An arginine ends the target chain, and it lies in a binding site made of a short loop, a strand and one face of a helix. The target is the FDX-ACB domain of the phenylalanine--tRNA ligase beta subunit from Helicobacter hepaticus, and the binder is a nanobody. All structures and outcomes here are computed, with nothing measured in a lab.

Target sequence: SKYQKSTRDLTILIDKDIPFYRVRQILLEDQIAYVKNIYPIDVYYDKALGEKMALSIRIVLQSDEGTLQEMQLVQAVESVLSVLVREFDAVLR

Starting binder: EVQLVESGGGVVQPGGSLRLSCAASGFEFPPIVFYWYRQAAGIERELIASILRNGYKKYVDSVKGRFTISRDNSENTMYLQMNSLRAEDTGLYYCAAFVLSGPGQLLYWGQGTLVTVSS

Numbering runs sequentially along each chain, not by an antibody scheme. Residues belong to the binder unless marked as the target's.

Q: Does step 1, tyrosine 56 to valine with phenylalanine 98 to threonine, improve affinity?

A: No, predicted affinity drops. In CDR2, Tyr56 rests against target Val85 and Arg86, whereas valine only grazes the helix. In CDR3, Thr98 keeps Phe98's contact with target Leu92 but loses target Arg93. Reduced packing may be the cost, though neither edit is tested alone.

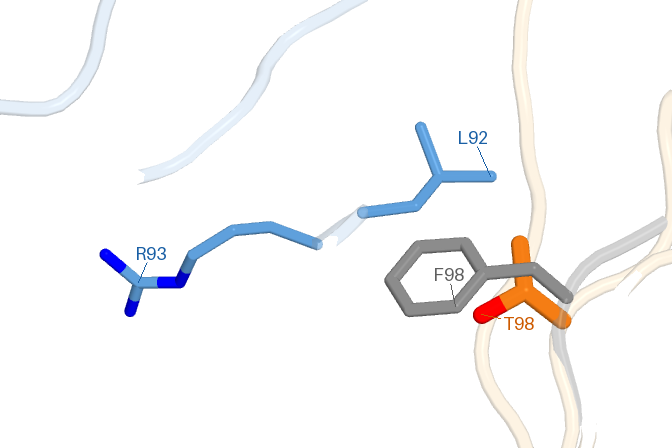
Phenylalanine 98 to threonine beside target Leu92 and Arg93, with the old side chain gray, the new one orange and target residues blue. Dashes in these pictures mark polar contacts in a single prediction; the text counts only contacts that most of the models share.

Q: Is step 2, arginine 53 to glutamate with phenylalanine 98 to threonine, bad news for binding?

A: Yes, predicted binding suffers badly, and no reliable pose emerges. Arg53 forms a salt bridge with target Glu78, so glutamate probably turns attraction into repulsion. The ring that meets target Leu92 and Arg93 disappears too.

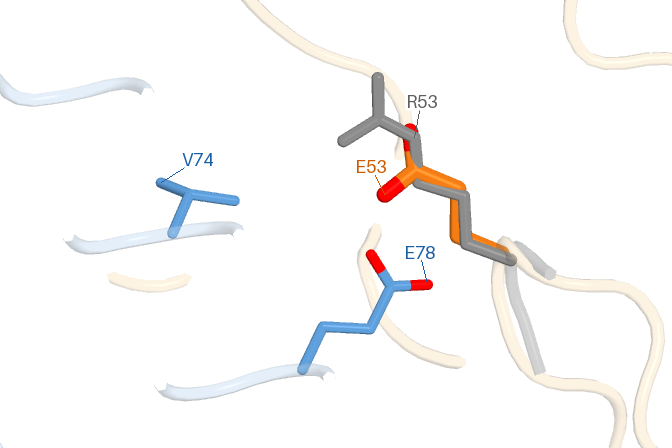
Arginine 53 to glutamate, with target Val74 and Glu78.

Q: Is the step 3 variant, leucine 52 to asparagine with tyrosine 56 to glutamine, worse at binding than the running best?

A: Yes, it is predicted to be far worse and cannot be placed with confidence. Leu52 and Tyr56 together cover target Leu81, Ser82, Val85 and Arg86. Polar amides are probably poor partners for the greasy part of this patch.

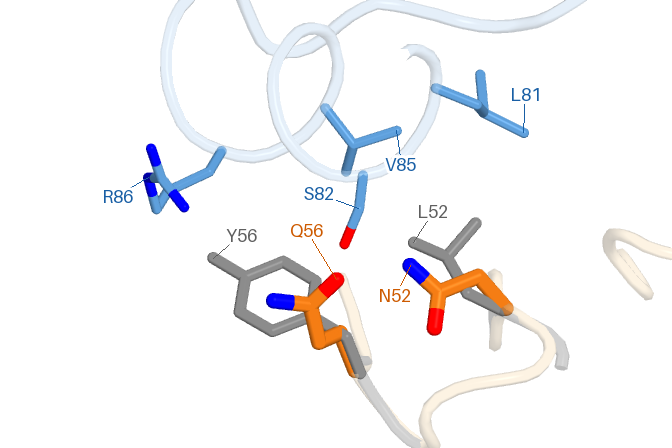
Leucine 52 to asparagine and tyrosine 56 to glutamine, laid onto the earlier pose beside target Leu81, Ser82, Val85 and Arg86.

Q: Does step 4, serine 101 to valine with proline 103 to asparagine, improve affinity?

A: Yes, predicted affinity improves, and both edits are kept. Asn103 retains proline's backbone hydrogen bond with target Asp9 and adds a bond to target Arg8, which may explain the gain. Position 101 has no steady contact either way, although it could influence the loop's shape.

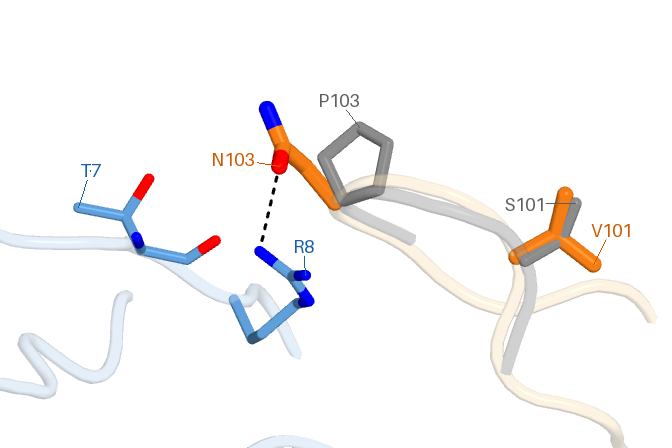
Proline 103 to asparagine and serine 101 to valine, with target Thr7 and Arg8.

Q: Is step 5, tyrosine 56 to histidine with phenylalanine 98 to tyrosine, bad news for binding?

A: Yes, modelled binding suffers. Tyr98 keeps its packing and adds a hydrogen bond to the backbone of target Arg93. However, His56 lets go of target Val85, and Val33 loses target Leu92. The new bond apparently fails to offset the other changes.

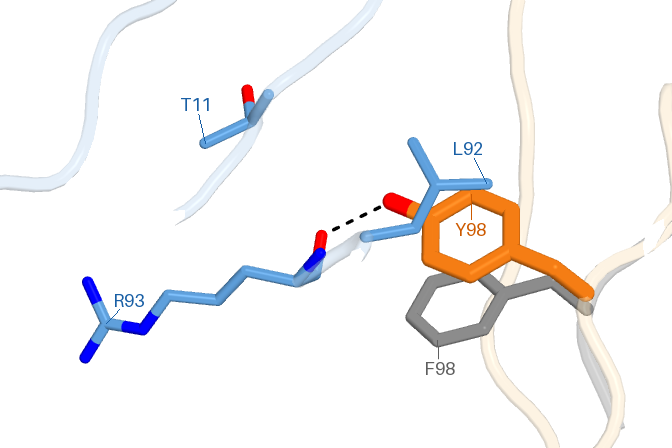
Phenylalanine 98 to tyrosine, with target Thr11, Leu92 and Arg93.

Q: Is the step 6 variant, tyrosine 56 to valine with phenylalanine 98 to valine, worse at binding than the running best?

A: No, it is predicted to be better, and both edits carry forward. Val56 only brushes target Ser82, and Val98 touches target Leu92. Meanwhile Gln105 gains packing against target Thr11, and Leu107 against target Arg93. Nonpolar valine may suit target Leu92 better than the threonine of step 1, though the two variants also differ at 101 and 103.

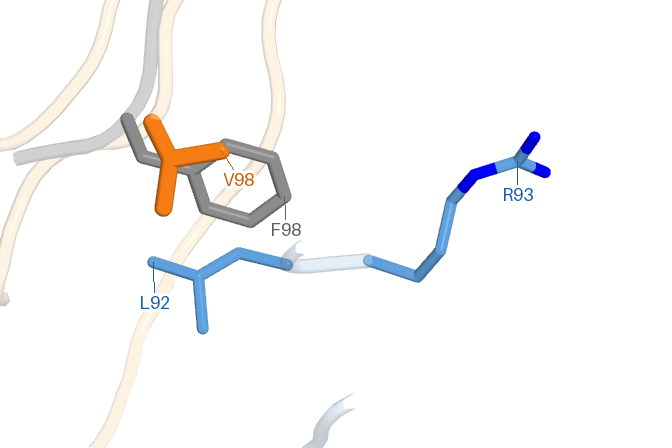
Phenylalanine 98 to valine, with target Leu92 and Arg93.

Q: Does step 7, valine 99 to serine, leucine 106 to phenylalanine and leucine 107 to phenylalanine, improve affinity?

A: Yes, computed affinity improves, and all three edits stay. Phe107 lies against target Arg93 as leucine did, now offering a flat ring, often a good partner for arginine. Framework Tyr37 gains a hydrogen bond to that arginine, and Leu100 trades target Val77 for target Leu10. Positions 99 and 106 make no steady contact before or after, but may help reshape the loop.

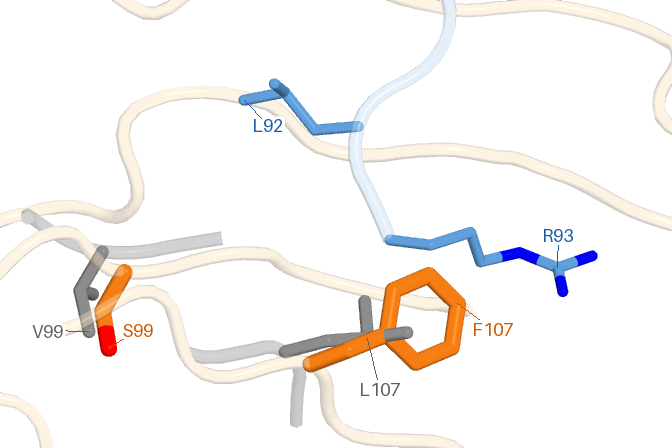
Leucine 107 to phenylalanine and valine 99 to serine, with target Leu92 and Arg93.

Q: Is step 8, asparagine 103 to arginine with phenylalanine 107 to tyrosine, bad news for binding?

A: Yes, predicted binding suffers. Arg103 bonds to target Thr7 instead of the backbone of target Asp9, and sits near target Arg58, where like charges may repel. Tyr107 still meets target Arg93, but the Tyr37 bond is lost.

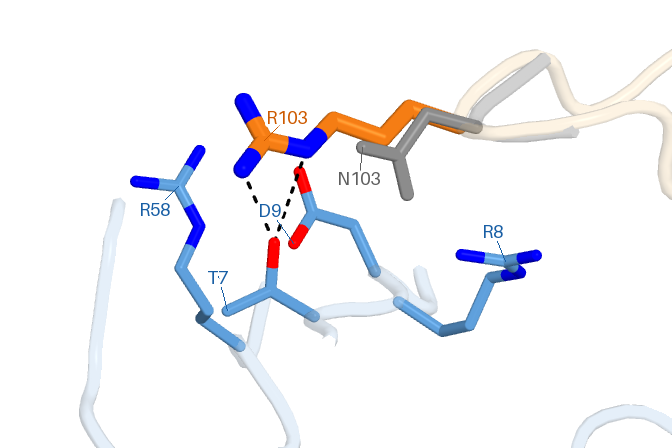
Asparagine 103 to arginine, with target Thr7, Arg8, Asp9 and Arg58.

Q: Is the step 9 variant, valine 98 to threonine with phenylalanine 107 to histidine, worse at binding than the running best?

A: Yes, it is predicted to be worse. Thr98 still touches target Leu92, while His107 adds contact with that leucine and a bond to the backbone of target Arg93. Yet Val33 loses target Leu92, and the Tyr37 bond breaks. More polar side chains may fit poorly around the leucine.

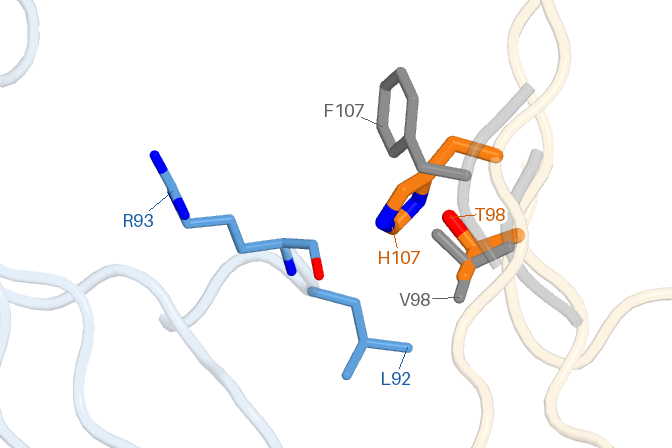
Phenylalanine 107 to histidine and valine 98 to threonine, with target Leu92 and Arg93.

Q: Does step 10, valine 33 to isoleucine with tyrosine 35 to glycine, improve affinity?

A: No, predicted affinity drops sharply. Ile33 reaches target Leu81 as well as target Leu92. Glycine, however, cannot replace Tyr35's packing against target Val91 or its bond to the backbone of target Leu92, and the Tyr37 bond goes too. Removing Tyr35 is the likelier cause.

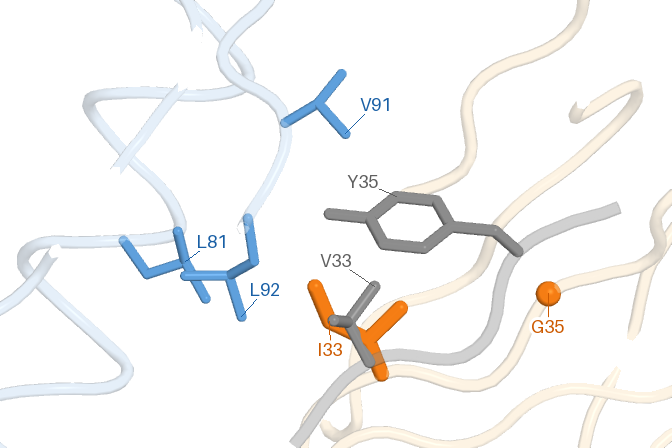
Valine 33 to isoleucine and tyrosine 35 to glycine, with target Leu81, Val91 and Leu92.

Q: Is step 11, leucine 100 to threonine with phenylalanine 107 to leucine, bad news for binding?

A: Yes, modelled binding suffers. Shorter, more polar Thr100 gives up the hydrophobic contact with target Leu10. Leu107 stays against target Arg93, but Tyr37 no longer bonds there. Either edit could contribute.

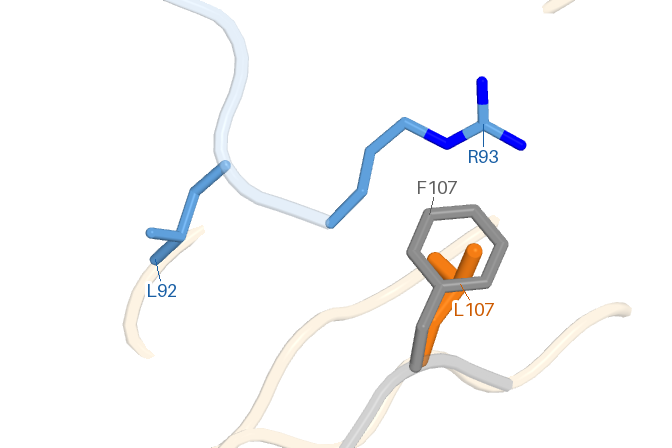
Phenylalanine 107 to leucine, with target Leu92 and Arg93.

Q: Is the step 12 variant, asparagine 103 to histidine with glutamine 105 to leucine, worse at binding than the running best?

A: Yes, it is predicted to be much worse. Gln105 bonds to the backbones of target Thr11 and Arg93, bridging strand and tail. Leucine's side chain cannot do this, and settles against target Leu10, which Leu100 leaves for the helix. His103 bonds to target Arg8 instead of target Asp9. Losing these backbone bonds plausibly drives the decline.

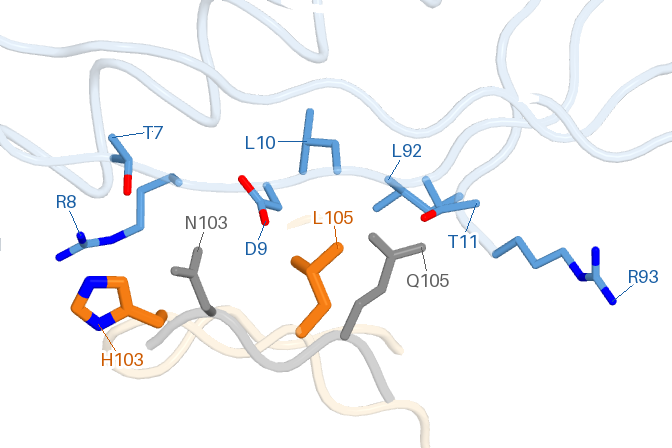
Glutamine 105 to leucine and asparagine 103 to histidine, with target Thr7 through Thr11, Leu92 and Arg93.

Q: Does step 13, glycine 104 to arginine with phenylalanine 107 to leucine, improve affinity?

A: No, predicted affinity is about steady, and neither edit is kept. Position 104 has no lasting contact in either form. Leu107 still meets target Arg93, while the Tyr37 bond disappears. This suggests that the bond is dispensable, and that Thr100 is the main liability in step 11.

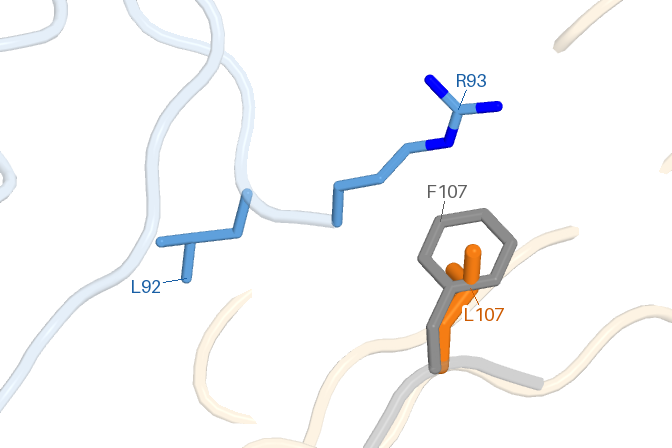
Phenylalanine 107 to leucine, beside target Leu92 and Arg93.

Q: Is step 14, valine 56 to phenylalanine with phenylalanine 107 to aspartate, bad news for binding?

A: Yes, predicted binding suffers greatly, and the binder shifts position. Phe56 reaches target Arg86, but Asp107 loses hold of target Arg93 despite their opposite charges. Tyr35's bond moves from target Leu92 to target Ala90, and Ile32 and Val33 lose hydrophobic contacts. Position 107 seems to need packing more than charge, although either edit could cause the shift.

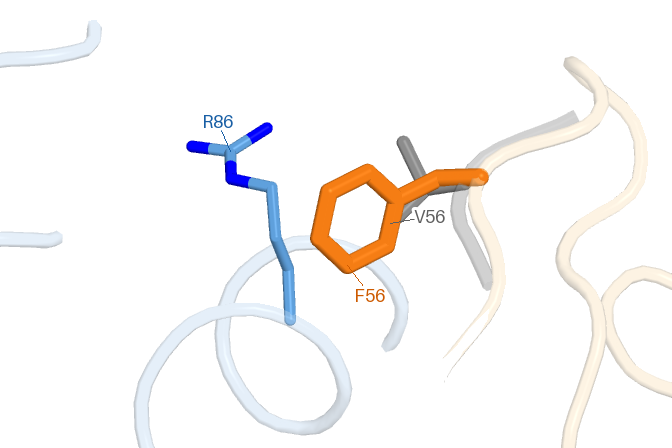
Valine 56 to phenylalanine beside target Arg86, with the old binder laid onto the new pose.

Q: Is the step 15 variant, leucine 52 to phenylalanine, arginine 53 to glutamine and phenylalanine 107 to tyrosine, worse at binding than the running best?

A: Yes, it is computed to be far worse. Neutral Gln53 hardly reaches target Glu78, and the salt bridge is gone. Phe52 keeps target Leu81 and Val85 but loses target Ser82. Tyr107 stays on target Arg93, while Val33 and Tyr37 lose their contacts. As in step 2, the missing salt bridge is a likely contributor.

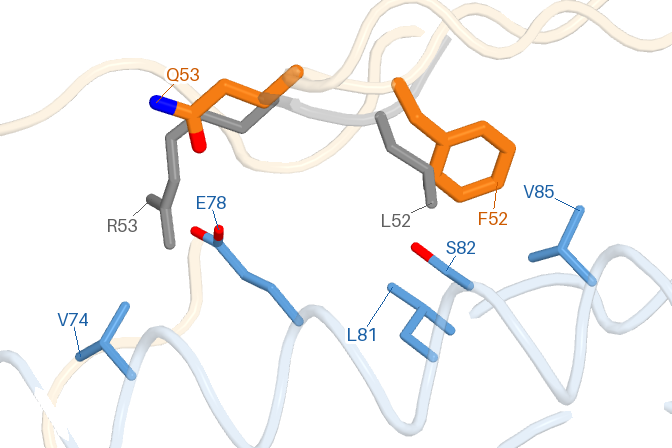
Leucine 52 to phenylalanine and arginine 53 to glutamine, with target Val74, Glu78, Leu81, Ser82 and Val85.

Q: Does step 16, isoleucine 32 to arginine with lysine 58 to glutamate, improve affinity?

A: No, predicted affinity drops steeply, leaving no trustworthy pose. Ile32 lies against target Glu78 and Leu81, while Lys58 touches target Val85 and forms a salt bridge with target Asp89. Arginine may crowd the first patch, and glutamate probably repels the aspartate.

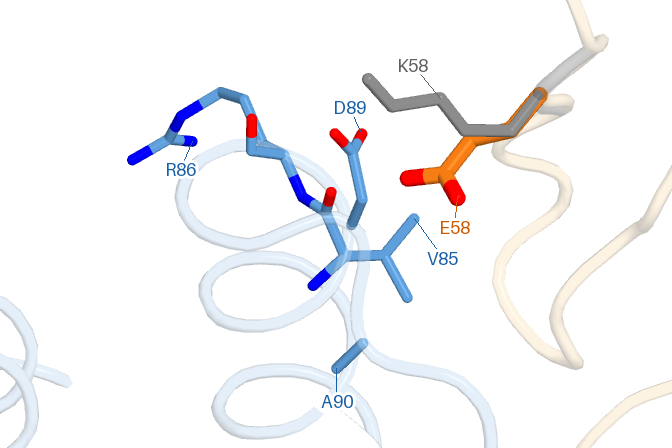
Lysine 58 to glutamate, laid onto the earlier pose beside target Val85, Arg86, Asp89 and Ala90.

The best design overall comes from step 7 and is predicted to bind far better than the start, with a confidently modelled interface. It carries Val56, Val98, Ser99, Val101, Asn103, Phe106 and Phe107.

Final binder: EVQLVESGGGVVQPGGSLRLSCAASGFEFPPIVFYWYRQAAGIERELIASILRNGVKKYVDSVKGRFTISRDNSENTMYLQMNSLRAEDTGLYYCAAVSLVGNGQFFYWGQGTLVTVSS

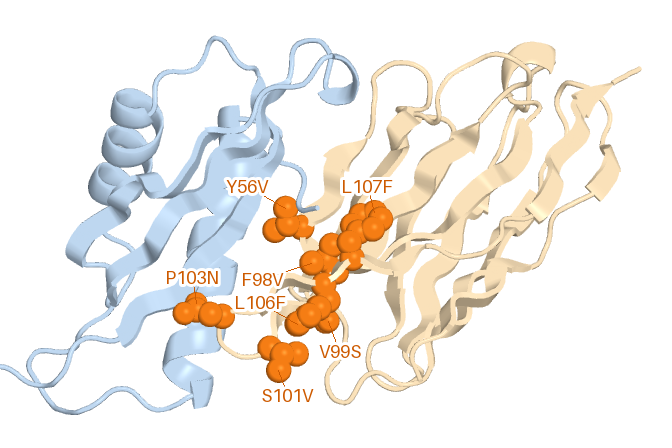
The whole final complex, with the target pale blue, the binder pale orange and side chains that differ from the start as orange spheres.

Because the edits come in groups, the preferences of single positions are inferred. Along the target helix, the predictions favor aliphatic Ile32 and Leu52 against target Leu81, flanked by positive charges: Arg53 for target Glu78, and Lys58 for target Asp89 just past the helix.

At the target's tail, they favor Tyr35 for packing and a backbone bond, small nonpolar Val98 against target Leu92, and phenylalanine or perhaps leucine at 107 against target Arg93. Along the strand, they favor hydrophobic Leu100 and the amides Asn103 and Gln105, which bond to target backbone.

The predictions argue against reversing the charges at 53 and 58, stripping the side chain from 35, removing the amide at 105, placing arginine at 103, or making 32, 52, 98, 100 or 107 polar.